Researcher: The target is a DUF1858 domain-containing protein from Saccharibacillus: MGKKIDLNRSVHELVGEEPEVATILFALGFKKIVEPSMLETMGKFMTPLKGAKMKRIDPEKMRQAFEAHGYEVESK

The starting antibody Fv, numbered sequentially along each chain, is: VH: QITLKESGPTLVKPTQTLTLTCTVSGFSLTSSIMHWIRQPPGKALEWLGVILVEGLTAYNAAFMSRLTITKDNSKNQVVLTMNNMDPVDTATYYCARAEKGGASRFYWGQGTLVTVSS VL: DIQMTQSPSSLSASVGDRVTITCKASQDVRKYLAWYQQKPGKAPKLLIYDASNRFTGVPDRFSGSGYGTDFTFTISSLQPEDIATYFCQQLYTPPFTFGQGTKLEIK

Predicted complex (target, then binder):
């Protein structure tokens, strides 16, 4: 099984543990939040799921991207 | 044995479109993240972009208007297309595989020099 | 974009010398910095990943340290085969940027 990921955790925590997360988010269109200055500020409060909601990006598209990279996306 | 080999034209005229192919072996593109990087003569390496496992792409903003990365999993090929080439685009072009879970571990191809001149 | 600035841009040293090269990131990259060796006409060769981890098969004389914005690469005892250009790359967030390189020569 793949590595577990909780998309309700902050972008700052997720990227700090796994930089690959920043690349996936960048490719999904979340370029601003993974910029270092934003990551160290707003990234502590933002989560991938909140970001998807704000940008009206389908959460299922996000889940599928992470699953394709071997993550087991937790459903919290 | 992981191998990556870049192939394509060595000479391109200004305004023409460059197409480079990275042919891989020893691993599957269906589970790999693939990058393109270039190095102008005597200058720093420049990251061009990436194609993710499922085919989603991301490009360096400096090149994104001219750059397309595609792949064909069945042919073990990743393709770089760069439009409107200019002499400043003369560089050695590399494809690279990122090791899963460690973006800092690139496996590089040998590179191919592309010269852009009249 | 995160700028990576190396010092020095070139360096001459004798066999057996301790060589130190620095890389400064314009913004925090945590530990996600790699060091490469590149010889003329060859692809870059990974030496150090995650700031301090030696890649497989890399001799013990090569080491790295640092966190955040300031990183150091060291060759503890320079060998003749170490003539090359050395450069860093940040791999924290895209675009993944590179240092301009340090050309190392033997006196």
């Amino acid at each position: 099984m793949g590595k577990k990921i909780d998309l309700n955790r902050s972008v700052h925590e997720l990227v700090g543990e796994e930089p690959e997360v920043a690349t996936i988010l960048f490719a999904l269109g979340f370029k601003k939040i993974v910029e270092p200055s934003m990551l160290e500020t707003m990234g502590k409060f933002m989560t991938p799921l909140k970001g998807a909601k704000m940008k009206r990006i389908d959460p299922e598209k996000m889940r599928q991207a992470f699953e394709a990279h071997g993550y087991e996306v937790e459903s919290k | 044995q992981i191998t990556l080999k870049e192939s394509g034209p060595t000479l391109v005229k200004p305004t023409q479109t460059l197409t480079l192919t990275c042919t891989v072996s020893g691993f599957s593109l269906t589970s790999s993240i693939m990058h393109w990087i270039r190095q102008p003569p005597g200058k720093a390496l420049e990251w061009l972009g990436v194609i993710l496992v499922e085919g989603l792409t991301a490009y360096n903003a400096a090149f994104m208007s001219r750059l397309t990365i595609t792949k064909d999993n069945s042919k073990n090929q990743v393709v770089l297309t760069m439009n409107n080439m200019d002499p400043v685009d003369t560089a050695t072009y590399y494809c690279a595989r990122a090791e899963k879970g460690g973006a800092s571990r690139f496996y590089w191809g040998q590179g191919t020099l592309v010269t852009v001149s009249s | 974009d995160i700028q990576m600035t190396q010092s020095p841009s070139s360096l001459s040293a004798s066999v057996g010398d301790r060589v130190t090269i620095t890389c400064k990131a314009s913004q925090d990259v945590r530990k996600y910095l790699a060091w490469y060796q590149q010889k003329p006409g060859k692809a870059p060769k990974l030496l150090i990943y995650d700031a301090s981890n030696r890649f497989t098969g890399v001799p013990d004389r090569f080491s790295g340290s640092g966190y955040g914005t300031d990183f150091t690469f060291t060759i503890s005892s320079l060998q003749p085969e170490d003539i090359a250009t050395y450069f860093c790359q940040q791999l924290y967030t895209p675009p993944f940027t590179f240092g301009q390189g340090t050309k190392l020569e033997i006196k």

Modeller: Every structure and outcome here is a computed prediction, not a measurement.

Researcher: Using H: and L: for the heavy and light chains, and no prefix for the target, is H:L52→Q predicted to improve on our reference, the starting design?

Modeller: No, it is a step backward. In CDR-H2, the leucine rests against target I24, A27 and H69, whereas glutamine keeps only H69. L:Y32 gains a hydrogen bond to the E17 backbone, but that apparently cannot make up for a polar amide beside a hydrophobic patch. Leucine stays.

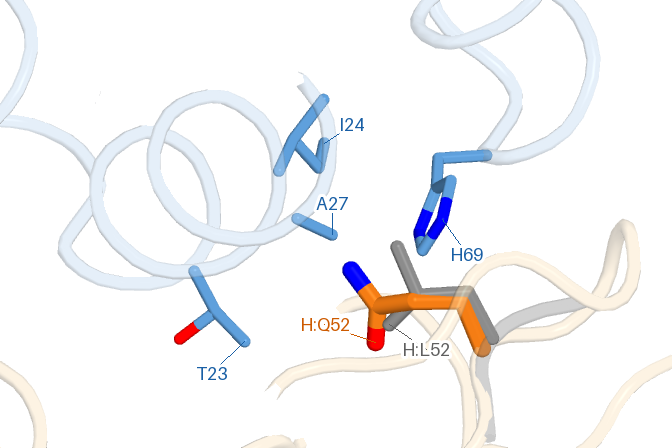
H:L52→Q beside target T23, I24, A27 and H69, with the old side chain gray, the new one orange and target residues blue. Only one of the repeated predictions is pictured each time, with dashes for its possible hydrogen bonds; some don't hold up in repeat predictions, and the text doesn't count them.

Researcher: Is predicted binding preserved with H:I33→L?

Modeller: Preserved and improved, so this becomes the reference. The CDR-H1 isoleucine lies against target E20 and H69, while leucine only grazes them and T23. These lighter contacts do not explain the gain.

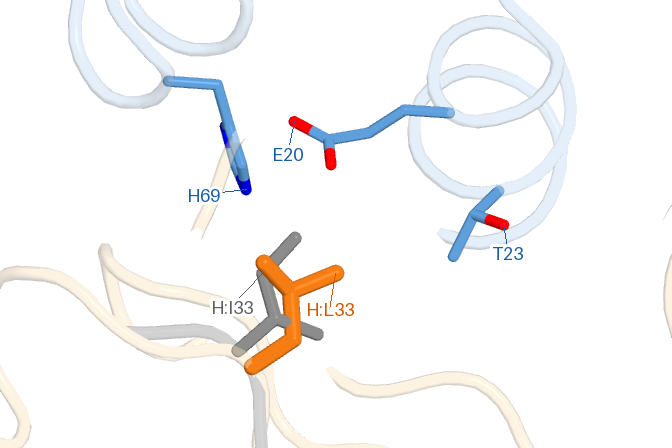
H:I33→L with target E20, T23 and H69.

Researcher: Is H:K100→S expected to gain affinity?

Modeller: No, predicted affinity is about unchanged. This CDR-H3 lysine leans on target H69. Serine instead hydrogen-bonds to E20 and the H69 backbone, and H:E54 gains contact with A65. Trading packing for hydrogen bonds seems to come out even, and the reference keeps lysine.

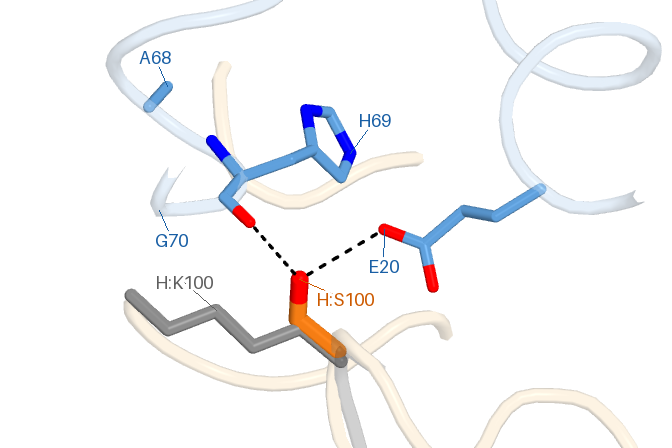
H:K100→S with target E20, A68, H69 and G70.

Researcher: What is the expected binding outcome of L:P94→S?

Modeller: Likely impaired relative to the reference, so it is dropped. The CDR-L3 proline sits against A22, T23 and F26 on a target helix, and serine merely brushes F26. Target A27 also loses H:A58 while gaining H:L56. The nonpolar ring probably covers this helix face better than a small polar side chain can.

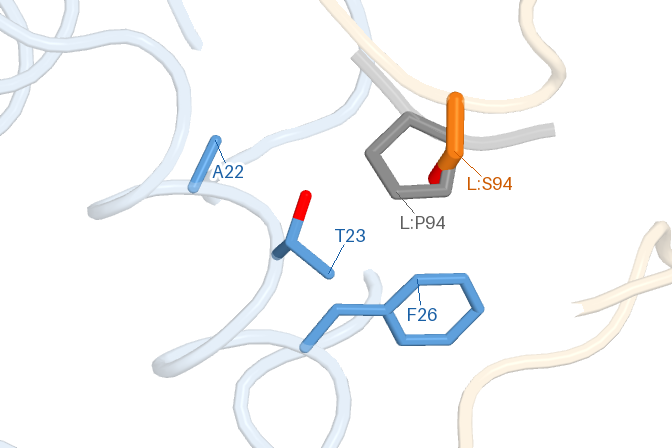
L:P94→S with target A22, T23 and F26.

Researcher: Is H:L52→M predicted to be an improvement?

Modeller: No, a step backward. Methionine keeps target I24 and H69 but exchanges A27 for T23, while H:L33 settles against H69. Being hydrophobic is apparently not enough here. Leucine's branched, less flexible shape may fit better, and it remains.

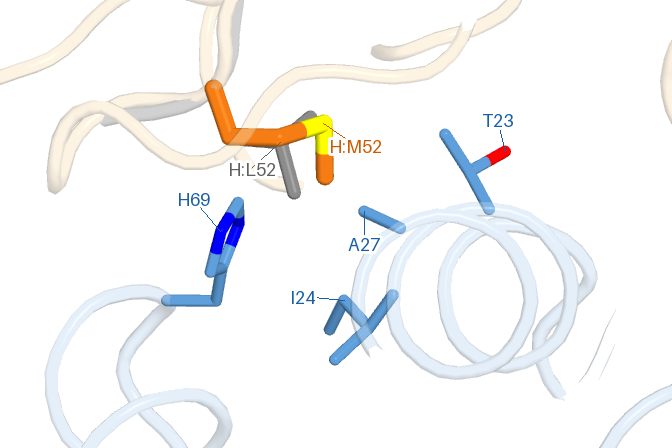
H:L52→M with target T23, I24, A27 and H69.

Researcher: Does the H:Y59→F variant preserve binding?

Modeller: Yes, predicted binding is essentially preserved. Either ring at this CDR-H2 position only skims target F26, so the hydroxyl seems to contribute little. The reference is unchanged.

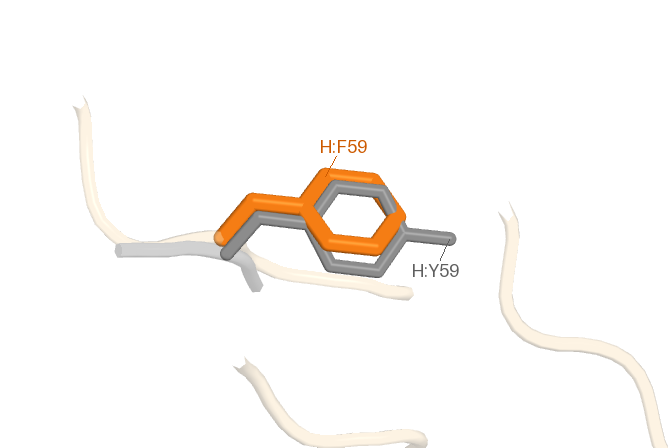
H:Y59→F, with no target residue near enough to draw.

Researcher: Does H:G101→E raise affinity?

Modeller: No, it reduces predicted affinity. The backbone of this CDR-H3 glycine hydrogen-bonds to target E20, while glutamate finds no lasting contact. Repulsion between the two acidic side chains may push the loop away. The edit is dropped.

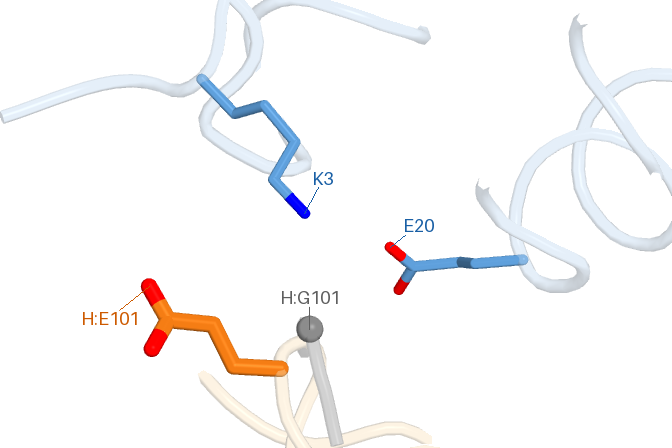
H:G101→E with target K3 and E20.

Researcher: What is the expected outcome of H:K100→P?

Modeller: Likely comparable to the reference, which stays. Proline rests on target H69 as lysine does, while H:L33 gains contact with H69 and H:E54 with A65. Together with the serine variant, this suggests that neither lysine's charge nor its length is essential.

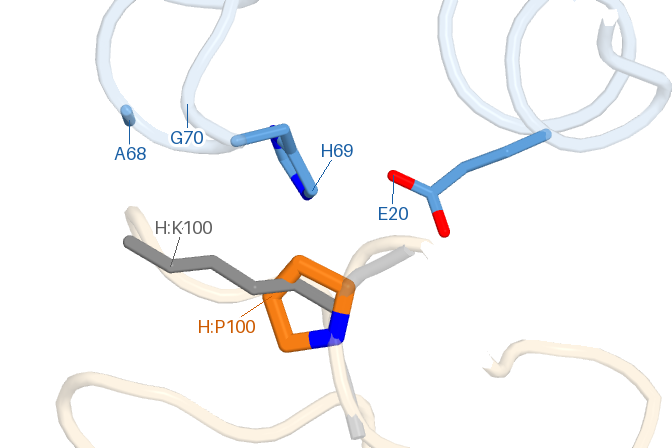
H:K100→P with target E20, A68, H69 and G70.

Researcher: Is H:L52→F predicted to beat the reference?

Modeller: No, it is a large step backward. Phenylalanine retains target I24, A27 and H69 and adds T23. Elsewhere, H:L56 reaches A27 and L:F96 reaches T23. The contacts alone do not explain the drop, though a bulky, rigid ring may strain the fit against the helices. Leucine is kept.

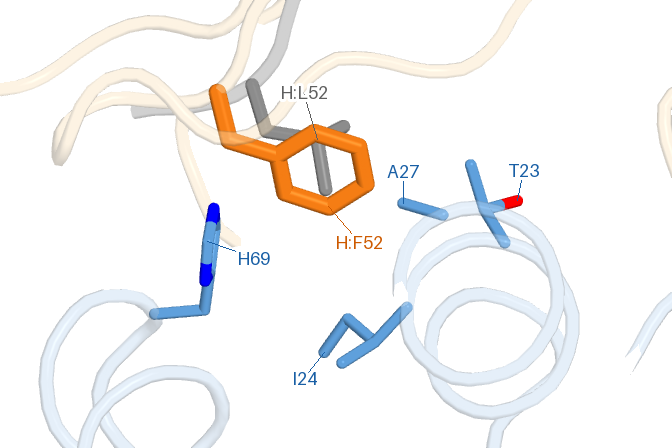
H:L52→F with target T23, I24, A27 and H69.

Researcher: Is binding preserved with H:G102→R?

Modeller: It is predicted to improve, making this the new reference. Glycine and arginine alike have only glancing contact with target E20 from this CDR-H3 position, and no salt bridge appears. H:L33 gains packing against H69 and H:E54 against A65, but those also appear with H:K100→P without benefit, so the cause is unclear.

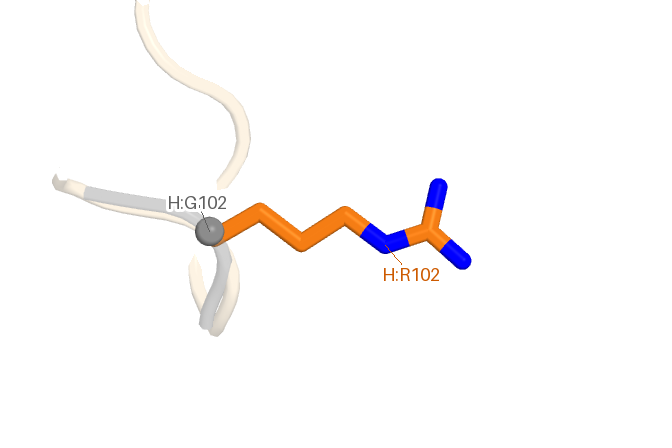
H:G102→R, with no target residue close enough to show.

Researcher: Is H:A58→V an affinity-gaining edit?

Modeller: No, computed affinity is much the same. Both side chains at this CDR-H2 position meet target F26 and A27. New packing of H:L33 on E20, H:L52 on T23 and H:L56 on A27 brings no clear advantage. There seems to be room for valine, but alanine stays.

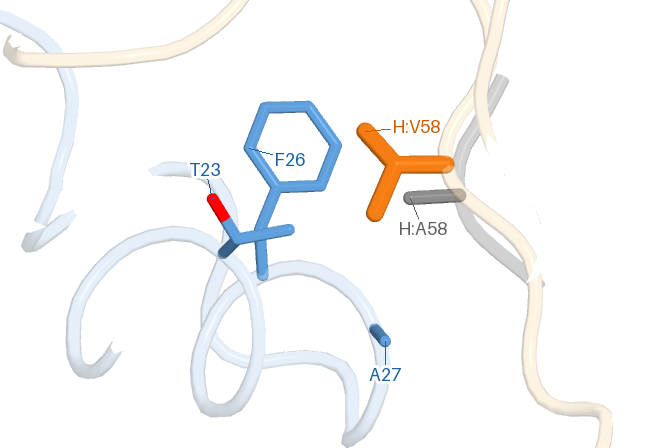
H:A58→V with target T23, F26 and A27.

Researcher: How is H:G101→P expected to affect binding?

Modeller: It is likely impaired, and the edit is not kept. Glycine's backbone hydrogen bond to target E20 gives way to a faint touch. H:K100 also loses its hydrogen bond to the A68 backbone, and H:A103 its packing against E20. Proline has no backbone NH to donate and restricts the chain's shape, which may unsettle its neighbours too.

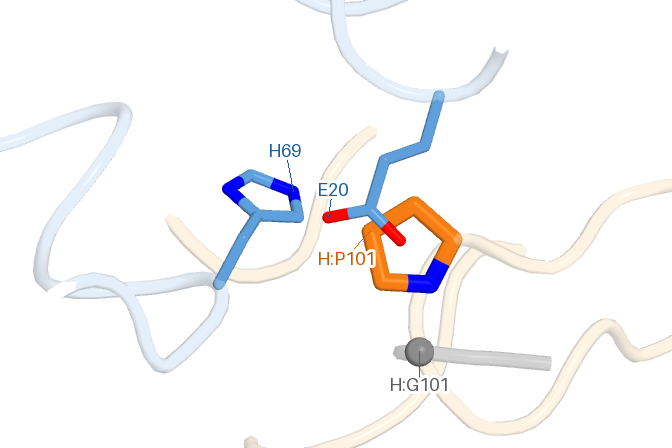
H:G101→P with target E20 and H69, the old binder laid onto the new pose.

Researcher: Is H:A103→N a predicted improvement?

Modeller: No, roughly equal. The CDR-H3 alanine sits against target E20, whereas asparagine lightly brushes E20 and T23. That close packing appears dispensable, though the reference keeps alanine.

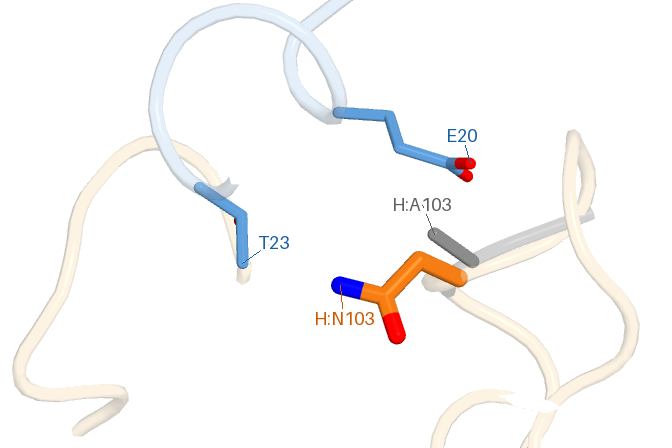
H:A103→N with target E20 and T23.

Researcher: Does binding hold up with H:R102→N?

Modeller: Yes, modelled binding is essentially preserved. Asparagine, like arginine, hardly reaches target E20. Since a neutral residue does about as well, the earlier gain may come from replacing a flexible glycine rather than adding charge. Arginine is carried forward.

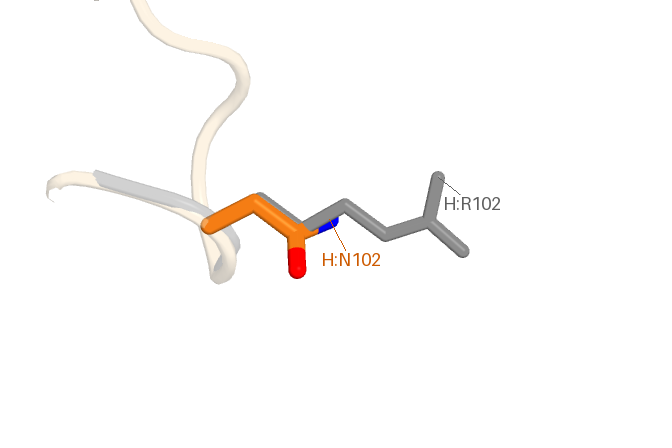
H:R102→N, with no target residue near enough to appear.

Researcher: Does H:G101→R increase affinity?

Modeller: Yes, predicted affinity improves, and this becomes the reference. Arginine keeps the backbone hydrogen bond to target E20, adds a salt bridge with E18, and lies against K3, H69 and Y71. Those gains seem to outweigh the nearby positive charge of K3. So the position can take a large side chain, and the trouble probably lies in glutamate's charge and proline's backbone.

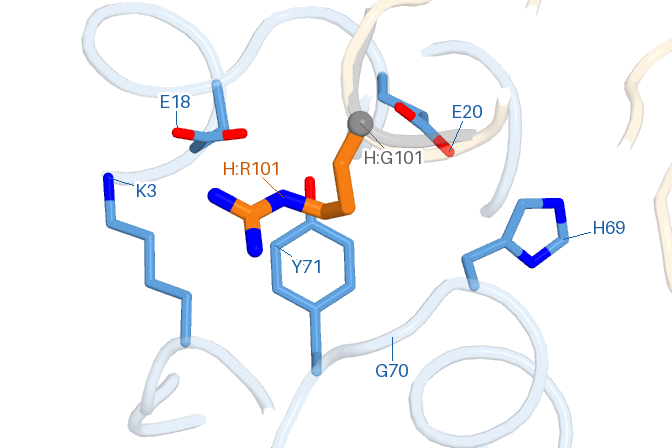
H:G101→R with target K3, E18, E20, H69, G70 and Y71.

Researcher: What binding outcome is expected for H:K100→Y?

Modeller: Likely comparable to the reference, so lysine stays. Tyrosine keeps contact with target H69 and adds G70, but gives up the hydrogen bond to the A68 backbone. H:E54 gains contact with A68, while H:R101 loses H69. The exchanges appear to cancel.

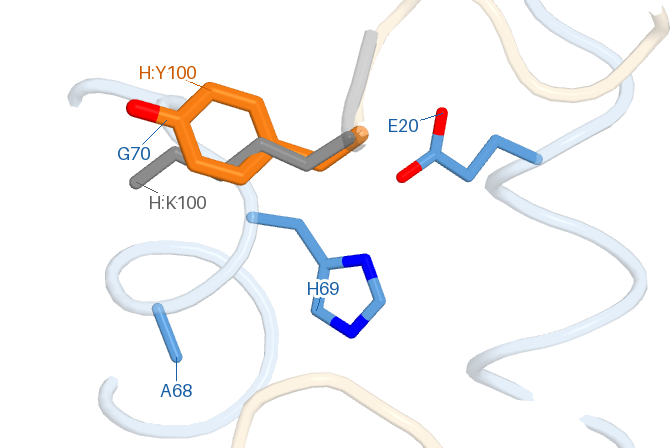
H:K100→Y with target E20, A68, H69 and G70.

Researcher: Which design is best overall?

Modeller: The one carrying H:I33→L, H:G101→R and H:G102→R. It is predicted to be far better than the start, and its interface is modelled with confidence. Its sequence is: VH: QITLKESGPTLVKPTQTLTLTCTVSGFSLTSSLMHWIRQPPGKALEWLGVILVEGLTAYNAAFMSRLTITKDNSKNQVVLTMNNMDPVDTATYYCARAEKRRASRFYWGQGTLVTVSS VL: DIQMTQSPSSLSASVGDRVTITCKASQDVRKYLAWYQQKPGKAPKLLIYDASNRFTGVPDRFSGSGYGTDFTFTISSLQPEDIATYFCQQLYTPPFTFGQGTKLEIK

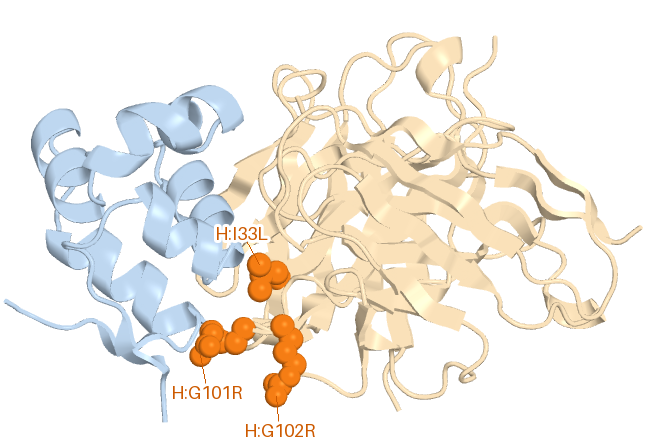
The whole final complex, with the target pale blue, the binder pale orange and side chains that differ from the start as orange spheres.

Researcher: What does this target want from a binder?

Modeller: The predictions favor nonpolar side chains of modest size against its helices: leucine at H:52 against I24, A27 and H69, proline at L:94 against A22, T23 and F26, and leucine over isoleucine at H:33 beside H69. Near the acidic E18 and E20, they favor arginine at H:101, which combines a salt bridge, packing and a backbone hydrogen bond. At H:102 they prefer arginine to glycine, with asparagine about as good.

The light chain also places L:Y32 on target G16 and P19 and L:Y92 on V15 and L39, and pairs L:R30 with E40, though no variant tests these. H:58, H:59, H:100 and H:103 tolerate the edits tried without clear gain.

The predictions argue against glutamine, methionine and especially phenylalanine at H:52, serine at L:94, and glutamate or proline at H:101. Extra contacts alone are a poor guide, as shape and charge seem to matter more.